The target was a phage regulatory CII family protein from Variovorax.

Target sequence: MPARVQGQSVAEVAYNTVYGFEPGIEVLAKRMNMSANTLAHKVNLKNKTHHLSLREAIDLQRATGNFALLHAMADELGHTATLATPPQAEGNPVETIMRMHCEFADFTRAVADAVGDGTRFVTGNEMRRADYHGQEAVASVGHTLSMLRSRVRKAPTT

Starting antibody Fv, numbered sequentially along each chain: VH: QVQLVQSGAEVKKPGASVKVSCKASGYTFTDRFINWVRQATGQGLEWMGGMNPFIGDTGYAQKFQGRVTMTTNTAISTAYMELSSLRSEDTAVYYCVRTYFKQSPYYFSIGLDPWGQGTLVTVSS VL: QSVLTQPPSASGTPGQRVTISCSGSSSNIGRYDVSWYQQLPGTAPKLLIYSDDLRHSGVPDRFSGSKSGTSASLAIGGLQSEDEADYYCAASESGLLINAVFGGGTRLTVL

Co-folded model of the target and the binder:
Amino acid sequence: MPARVQGQSVAEVAYNTVYGFEPGIEVLAKRMNMSANTLAHKVNLKNKTHHLSLREAIDLQRATGNFALLHAMADELGHTATLATPPQAEGNPVETIMRMHCEFADFTRAVADAVGDGTRFVTGNEMRRADYHGQEAVASVGHTLSMLRSRVRKAPTT
Amino acid sequence: QVQLVQSGAEVKKPGASVKVSCKASGYTFTDRFINWVRQATGQGLEWMGGMNPFIGDTGYAQKFQGRVTMTTNTAISTAYMELSSLRSEDTAVYYCVRTYFKQSPYYFSIGLDPWGQGTLVTVSS
Amino acid sequence: QSVLTQPPSASGTPGQRVTISCSGSSSNIGRYDVSWYQQLPGTAPKLLIYSDDLRHSGVPDRFSGSKSGTSASLAIGGLQSEDEADYYCAASESGLLINAVFGGGTRLTVL
């Protein structure tokens, strides 16, 4: 989950999402049910009359599978976006806690690798790995909470 | 396979202009960006600028602003770089190179690949 | 003066490991991905490493990249005579896709 890279605006990330799509803008536009020319105008950094709508911004991320735009928006607003927790958790409490522990171990390892001896800056790839495992760890917390919520005693409906 | 094939060597006098072509094959030309990089004899690589052939956007290195023009003919998958007001220090091999992208759910990776074979431009009086 | 600083030369003997450095600033290497290029004599450059440490297709695993702060490194292990070439680092200076800066290049000699 790379958040917005330093110096990138939401508009720049949208431009990059379109033109970084490996199959090409014609394929992407077809997936989005619009012409490639229209899509190009909507992400053109110099265009003042064409813009992505909110729905189109969602469609773009779904069609590409790249969520940099969501994270860029969150960054600009001082927030972090994380993968949603399923509405209902499955599994027994012990398995859920063990899975959560493993996810945090992975996150800890990624951070330790990135920090090293603490005397250097973190690379872009190290940050991307730490972001990925951080999201997985946060999701595991949400999974555990969902499991607990599912076990809350409900009022009888006799 | 993806290839970039450039026009042949040129000899020019100071004050003239040169236009180097770069024909792409093996991919959809408008799907990737084209860059121009030059290398004087025995010297390093110098990025001159690049363009998005789909919309015609360009970005030029500040050193070349006002002297360089990058264009395309998308019908024949060909990019052009024109450098004007040539000087002897413009003697170099000029490369075209494609911007290569790789996406994942979370990031973009960028590299320059493949490179054209290079075009020697000699500026002499 | 190139924007990114590389040593002008490096050398090693076959079988050894050589490291080539690339120094930049917080406005380029400190923010954006580094790539590395190999240029054999009389040929066009070839992409070796992108995204700081990812090998391009067909590049042997004895080539590796790393980055720390505003500096990057290319390491070549198990040095071979065919590794004798010029090596260039590159990075972006903005979030726009149409920009690049290069290092001055390092001539690697295999002794």

All structures and binding outcomes here were computed rather than measured.

## Trial 1

The mutations were heavy-chain S to T at position 104 and S to K at 109, with light-chain S to T at 94 and G to S at 95. Here was the deal: predicted binding improved, and this became the parent sequence.

Heavy-chain T104 kept the backbone hydrogen bond to target N66, while K109 made no lasting contact. Both new light-chain residues grazed target Q8, though position 95 lost its backbone bond to N16. Elsewhere, heavy-chain D57 and Q103 gained hydrogen bonds to target Y15 and E22, respectively, which may have helped.

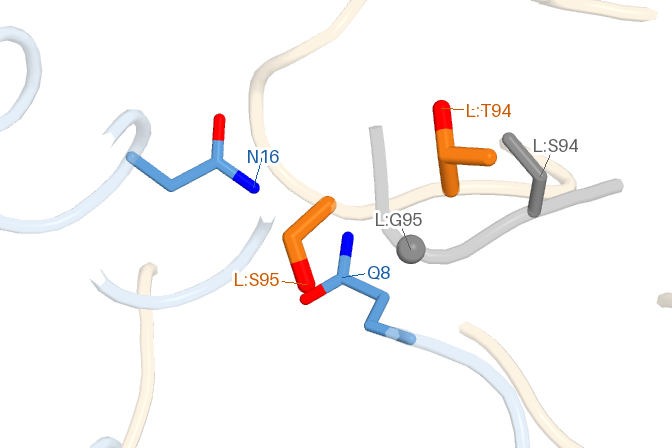
Light-chain G to S at 95 and S to T at 94 near target Q8 and N16, with old side chains gray, new ones orange and target residues blue. Only one of the repeated predictions is pictured each time, with dashes for its possible hydrogen bonds; the description keeps to bonds found in a majority of the models.

## Trial 2

Should heavy-chain D to N at position 57, T to R at 104, P to I at 105 and light-chain S to T at 95 be adopted, the model said, the target would be held far more weakly.

No reliable pose emerged. Heavy-chain P105 had packed against target F67 and bonded to its backbone, so losing proline's rigidity may have unsettled CDR-H3.

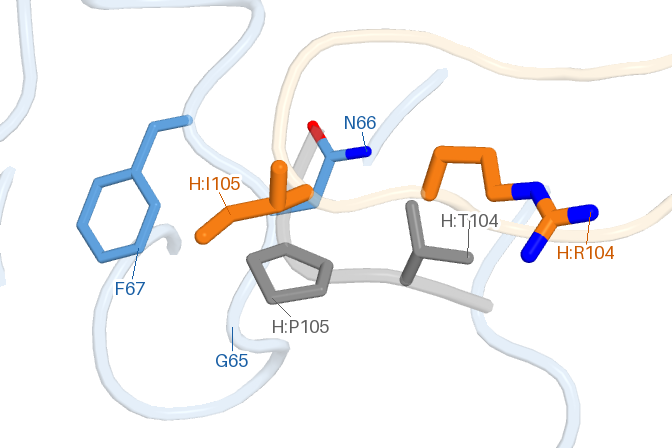
Heavy-chain P to I at 105 and T to R at 104 near target N66 and F67.

## Trial 3

The predicted verdict on heavy-chain D to S at position 31, F to M at 101 and P to G at 105, with light-chain S to N at 95: much worsened.

The binder could not be placed confidently. Heavy-chain F101 had lain against target G20, F21 and E22; flexible methionine there and glycine at 105 plausibly loosened the loop.

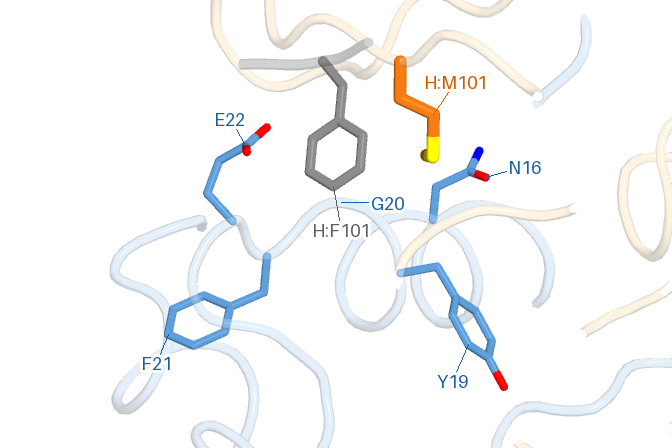
Heavy-chain F to M at 101 near target G20, F21 and E22.

## Trial 4

With heavy-chain I to A at position 55, I to V at 110, G to K at 111 and light-chain L to K at 54 put in, predicted affinity rose. All four were carried into the parent sequence.

The pose shifted. Heavy-chain I55 had packed on target Y15, whereas alanine only brushed Y19. Heavy-chain Y100, F101 and Q103 gained contacts with target E22, N16 and Q8, respectively, although Q103 lost its bonds to E22 and T64. Heavy-chain 110 and 111 stayed off the target, and light-chain K54 sat near the like-charged target R128, so any benefit was probably indirect.

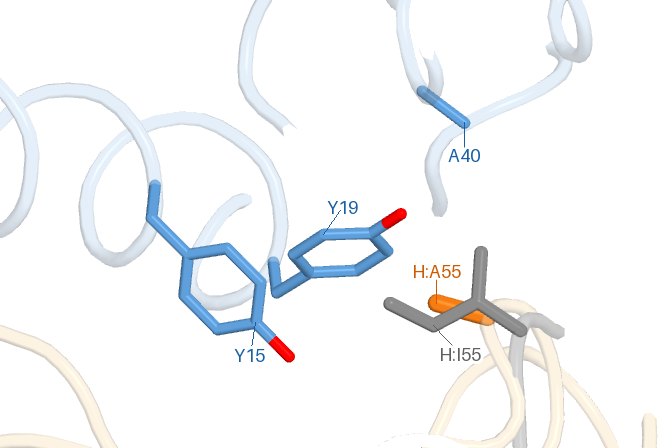
Heavy-chain I to A at 55 near target Y15 and Y19.

## Trial 5

The binder with heavy-chain D to E at position 57, F to Q at 101, P to L at 105 and Y to F at 107 was expected to bind far less avidly than the parent sequence.

In a shifted pose, heavy-chain E57 added a bond to target N44 and F107 reached R128. But Q101 lost the ring's packing on target N16 and Y19, and L105 kept only H71, giving up F67, A68 and a backbone bond to A3. Those losses apparently dominated.

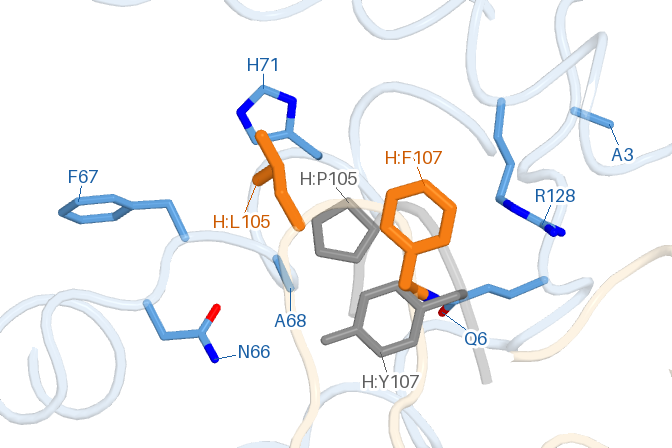
Heavy-chain P to L at 105 and Y to F at 107 near target F67, H71 and R128.

## Trial 6

What heavy-chain N to I at position 52, K to S at 102, P to D at 105 and Y to F at 107 did to predicted binding was reduce it sharply.

Heavy-chain I52 packed on target Y15 and Y19 but could not reproduce asparagine's hydrogen bond to Y15. D105 bonded to target F67, A68 and H71 but lost A3; stripping water from its charge may have cost more than those bonds returned.

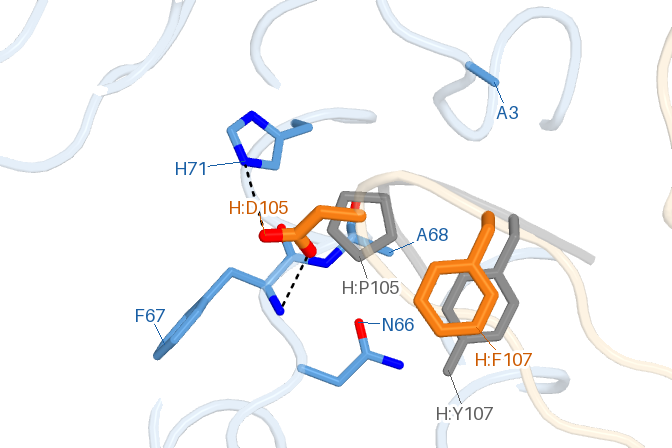
Heavy-chain P to D at 105 and Y to F at 107 near target A3, F67 and H71.

## Trial 7

As for heavy-chain F to W at position 33, N to D at 52, and Y to F at both 100 and 106, modelled binding was far worse.

The pose was uncertain. Heavy-chain F33 and N52 had both packed on target Y19, where extra bulk or charge might fit poorly. Phenylalanine at 100 also lacked a hydroxyl for the bond to target G20's backbone.

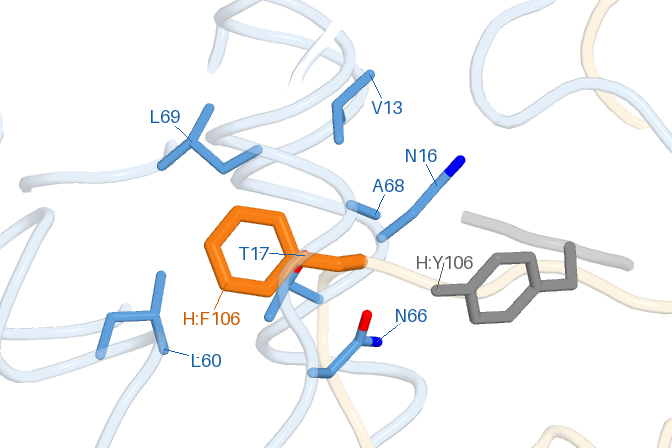
Heavy-chain Y to F at 106, overlaid on the earlier pose near target N16, N66 and A68.

## Trial 8

Were heavy-chain D to E at position 31, N to H at 52, F to L at 101 and K to Y at 102 adopted, the predicted hold would be much weaker.

No dependable complex formed. Heavy-chain N52 and F101 had both met target Y19, and a bulkier histidine and a nonaromatic leucine may have spoiled that fit.

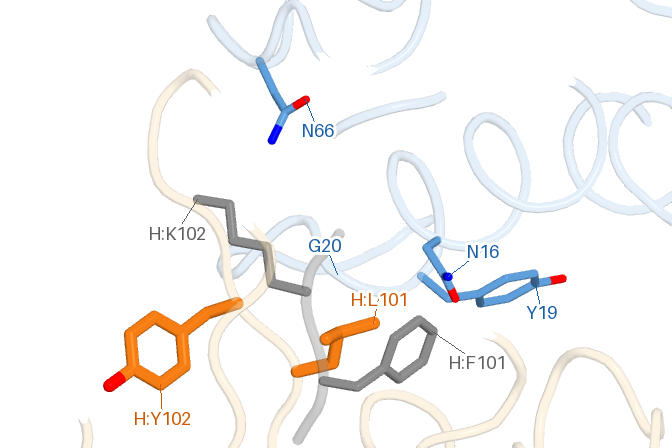
Heavy-chain F to L at 101 and K to Y at 102 near target N16, Y19 and G20.

## Trial 9

The computed verdict on heavy-chain D to V at position 31, N to Y at 52 and F to K at 101, with light-chain D to L at 53: greatly worsened.

Placement was again unreliable. Heavy-chain Y52 might have crowded target Y15, while K101 put a charge where a ring had packed on N16 and Y19.

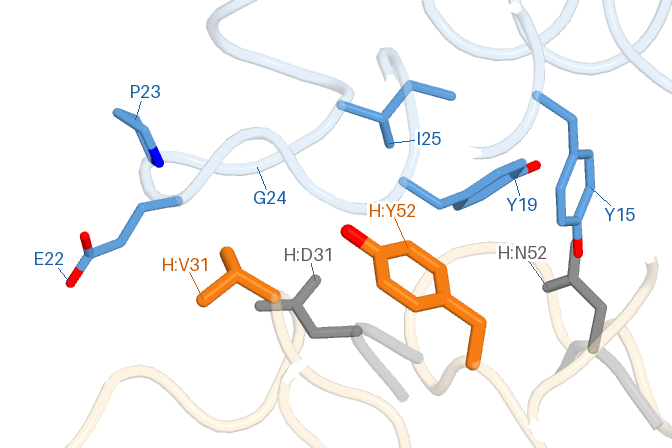
Heavy-chain D to V at 31 and N to Y at 52 near target Y15, Y19 and G24.

## Trial 10

When heavy-chain F to L at position 101, K to R at 102, F to Y at 108 and light-chain R to N at 31 went in, predicted affinity fell steeply.

Heavy-chain L101 kept target N16 but lost Y19, and light-chain L96 came off target L45. The other mutated residues touched the target only lightly before and after, making lost packing the likelier explanation.

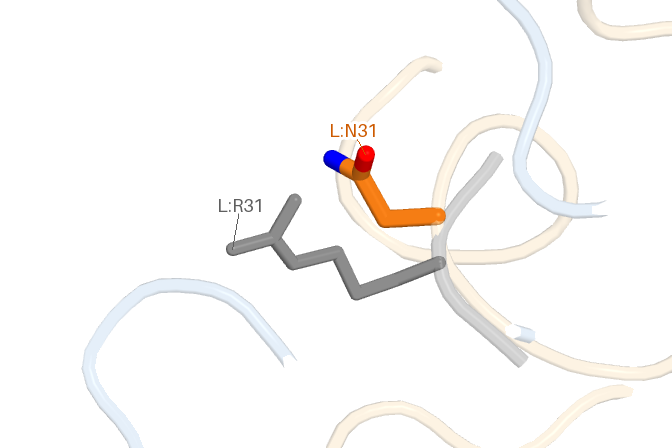
Light-chain R to N at 31, with no target residue close enough to draw.

## Trial 11

The binder with heavy-chain D to N at position 31, D to G at 57, F to Y at 101 and light-chain K to I at 54 was predicted to bind far less avidly.

Heavy-chain Y101 preserved the ring's contacts and added target G20, while N31 gained a bond to P23's backbone. However, G57 lost both packing and hydrogen bonding with target Y15, and P105 came off F67. These losses seemingly outweighed the gains.

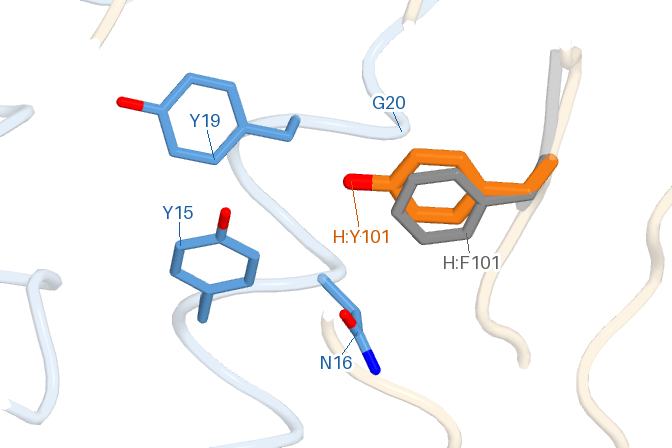
Heavy-chain F to Y at 101 near target N16, Y19 and G20.

## Trial 12

Heavy-chain F to G at position 101 and P to A at 105, with light-chain R to Q at 31 and K to N at 54, greatly reduced computed binding.

The model found no convincing pose, perhaps because CDR-H3 had lost both the ring against target Y19 and the proline against F67, A68 and H71.

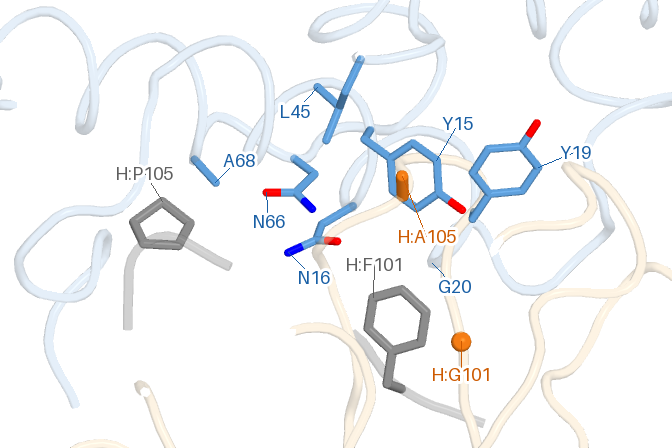
Heavy-chain P to A at 105 and F to G at 101, overlaid on the earlier pose near target Y19 and A68.

## Trial 13

The story with heavy-chain F to G at position 54 and P to L at 105, plus light-chain S to G at 95 and L to K at 96, was far worse predicted binding.

Heavy-chain F54 had covered target Y19, I25, A36 and A40; glycine merely skimmed Y19. L105 again retained only target H71. Light-chain G95 lost its bond to target N16, and K96 abandoned Y15 and L45. So much lost hydrophobic packing probably explained the drop.

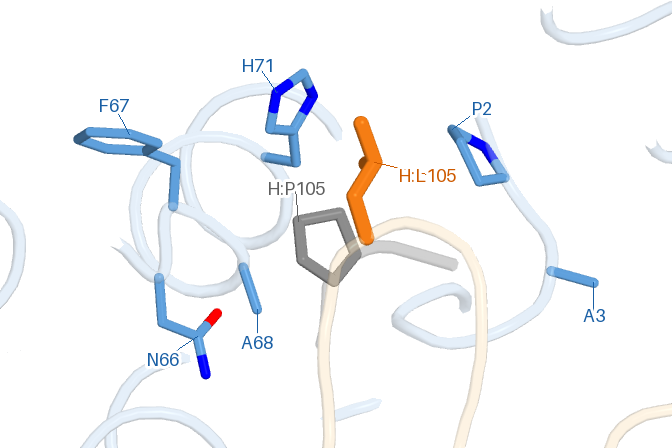
Heavy-chain P to L at 105 near target F67, A68 and H71.

## Trial 14

Should heavy-chain R to H at position 32, F to I at 33, N to V at 52 and F to T at 54 be adopted, the modelled grip would be far weaker.

No trustworthy pose remained. Three residues packing on target Y19 changed together, along with the arginine bonded to E22's backbone, so no single cause stood out.

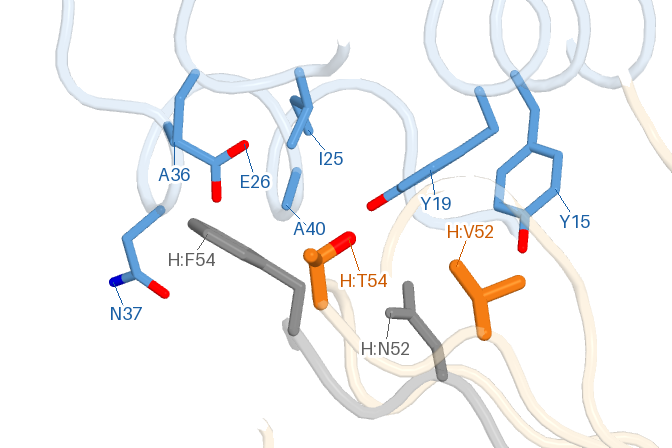
Heavy-chain F to T at 54 and N to V at 52 near target Y15, Y19 and I25.

## Trial 15

The predicted verdict on heavy-chain A to I at position 55 and T to S at 104, with light-chain K to L at 54 and I to F at 98: worsened.

Three mutations restored starting residues. Heavy-chain I55 skimmed more of the target without packing firmly, and S104 lost light contacts with target A3 and N66. Heavy-chain P105 left target F67, and light-chain S95 lost its bond to N16, possibly offsetting any relief of repulsion near R128.

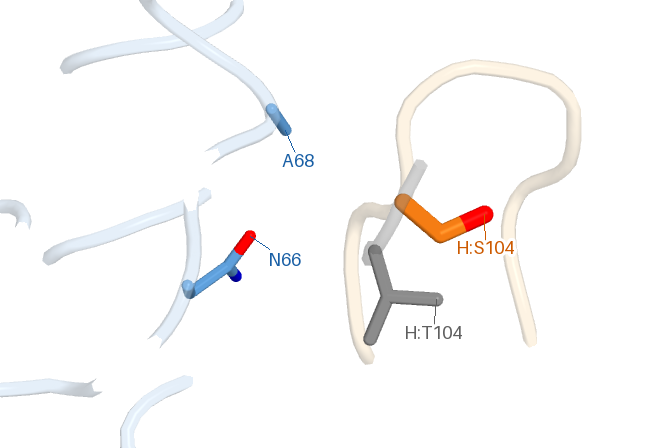
Heavy-chain T to S at 104 near target N66 and A68.

## Trial 16

With heavy-chain F to G at position 33, A to N at 55, Y to G at 106 and light-chain S to D at 92 put in, expected affinity fell sharply.

The binder had no well-defined placement. Heavy-chain G33 removed a ring from target Y19, and G106 may have made CDR-H3 floppier.

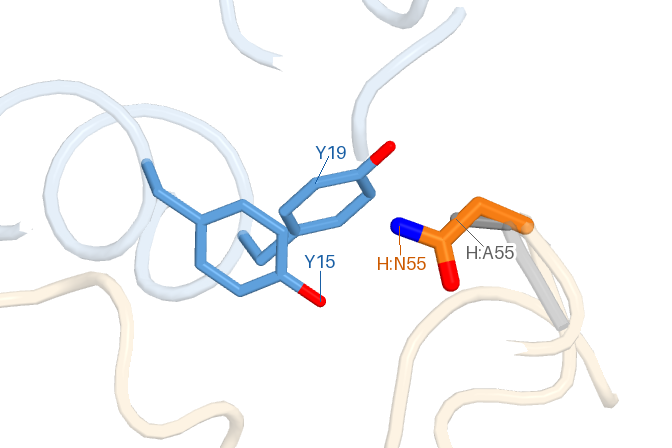
Heavy-chain A to N at 55, overlaid on the earlier pose near target Y15 and Y19.

## What the predictions favored

The best design came from trial 4 and carried trial 1's mutations too. Its predicted binding was far better than the start's, with a moderately confident interface.

Final sequence: VH: QVQLVQSGAEVKKPGASVKVSCKASGYTFTDRFINWVRQATGQGLEWMGGMNPFAGDTGYAQKFQGRVTMTTNTAISTAYMELSSLRSEDTAVYYCVRTYFKQTPYYFKVKLDPWGQGTLVTVSS VL: QSVLTQPPSASGTPGQRVTISCSGSSSNIGRYDVSWYQQLPGTAPKLLIYSDDKRHSGVPDRFSGSKSGTSASLAIGGLQSEDEADYYCAASETSLLINAVFGGGTRLTVL

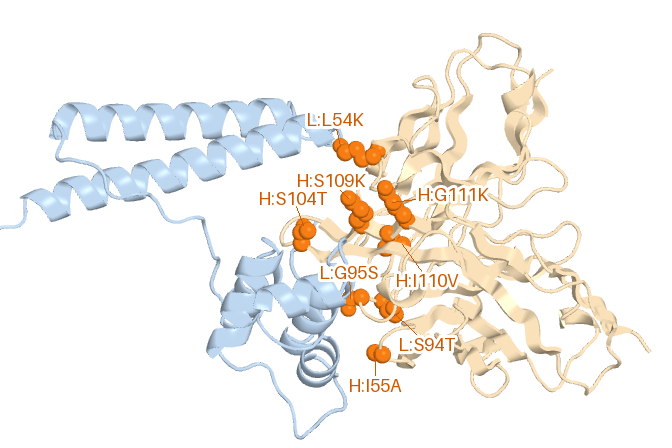
The final complex, with the target pale blue, the binder pale orange and mutated side chains as orange spheres.

Mutations always came in groups, so individual preferences remained inferences. The predictions favored aromatic rings at heavy-chain 33, 54 and 101 around target Y19, with F54 also covering I25, A36 and A40. Target Y15 suited compact hydrogen-bonding partners, heavy-chain N52 and D57, alongside hydrophobic light-chain L96.

Heavy-chain P105 fitted against target F67, A68 and H71, and every variant replacing it fared far worse. Polar heavy-chain Q103 and light-chain S95 served target Q8 and N16, while heavy-chain R32 and Y100 bonded to the backbone at E22 and G20, respectively.

The predictions argued against stripping those rings, replacing N52 or P105, or trading established packing for extra hydrogen bonds.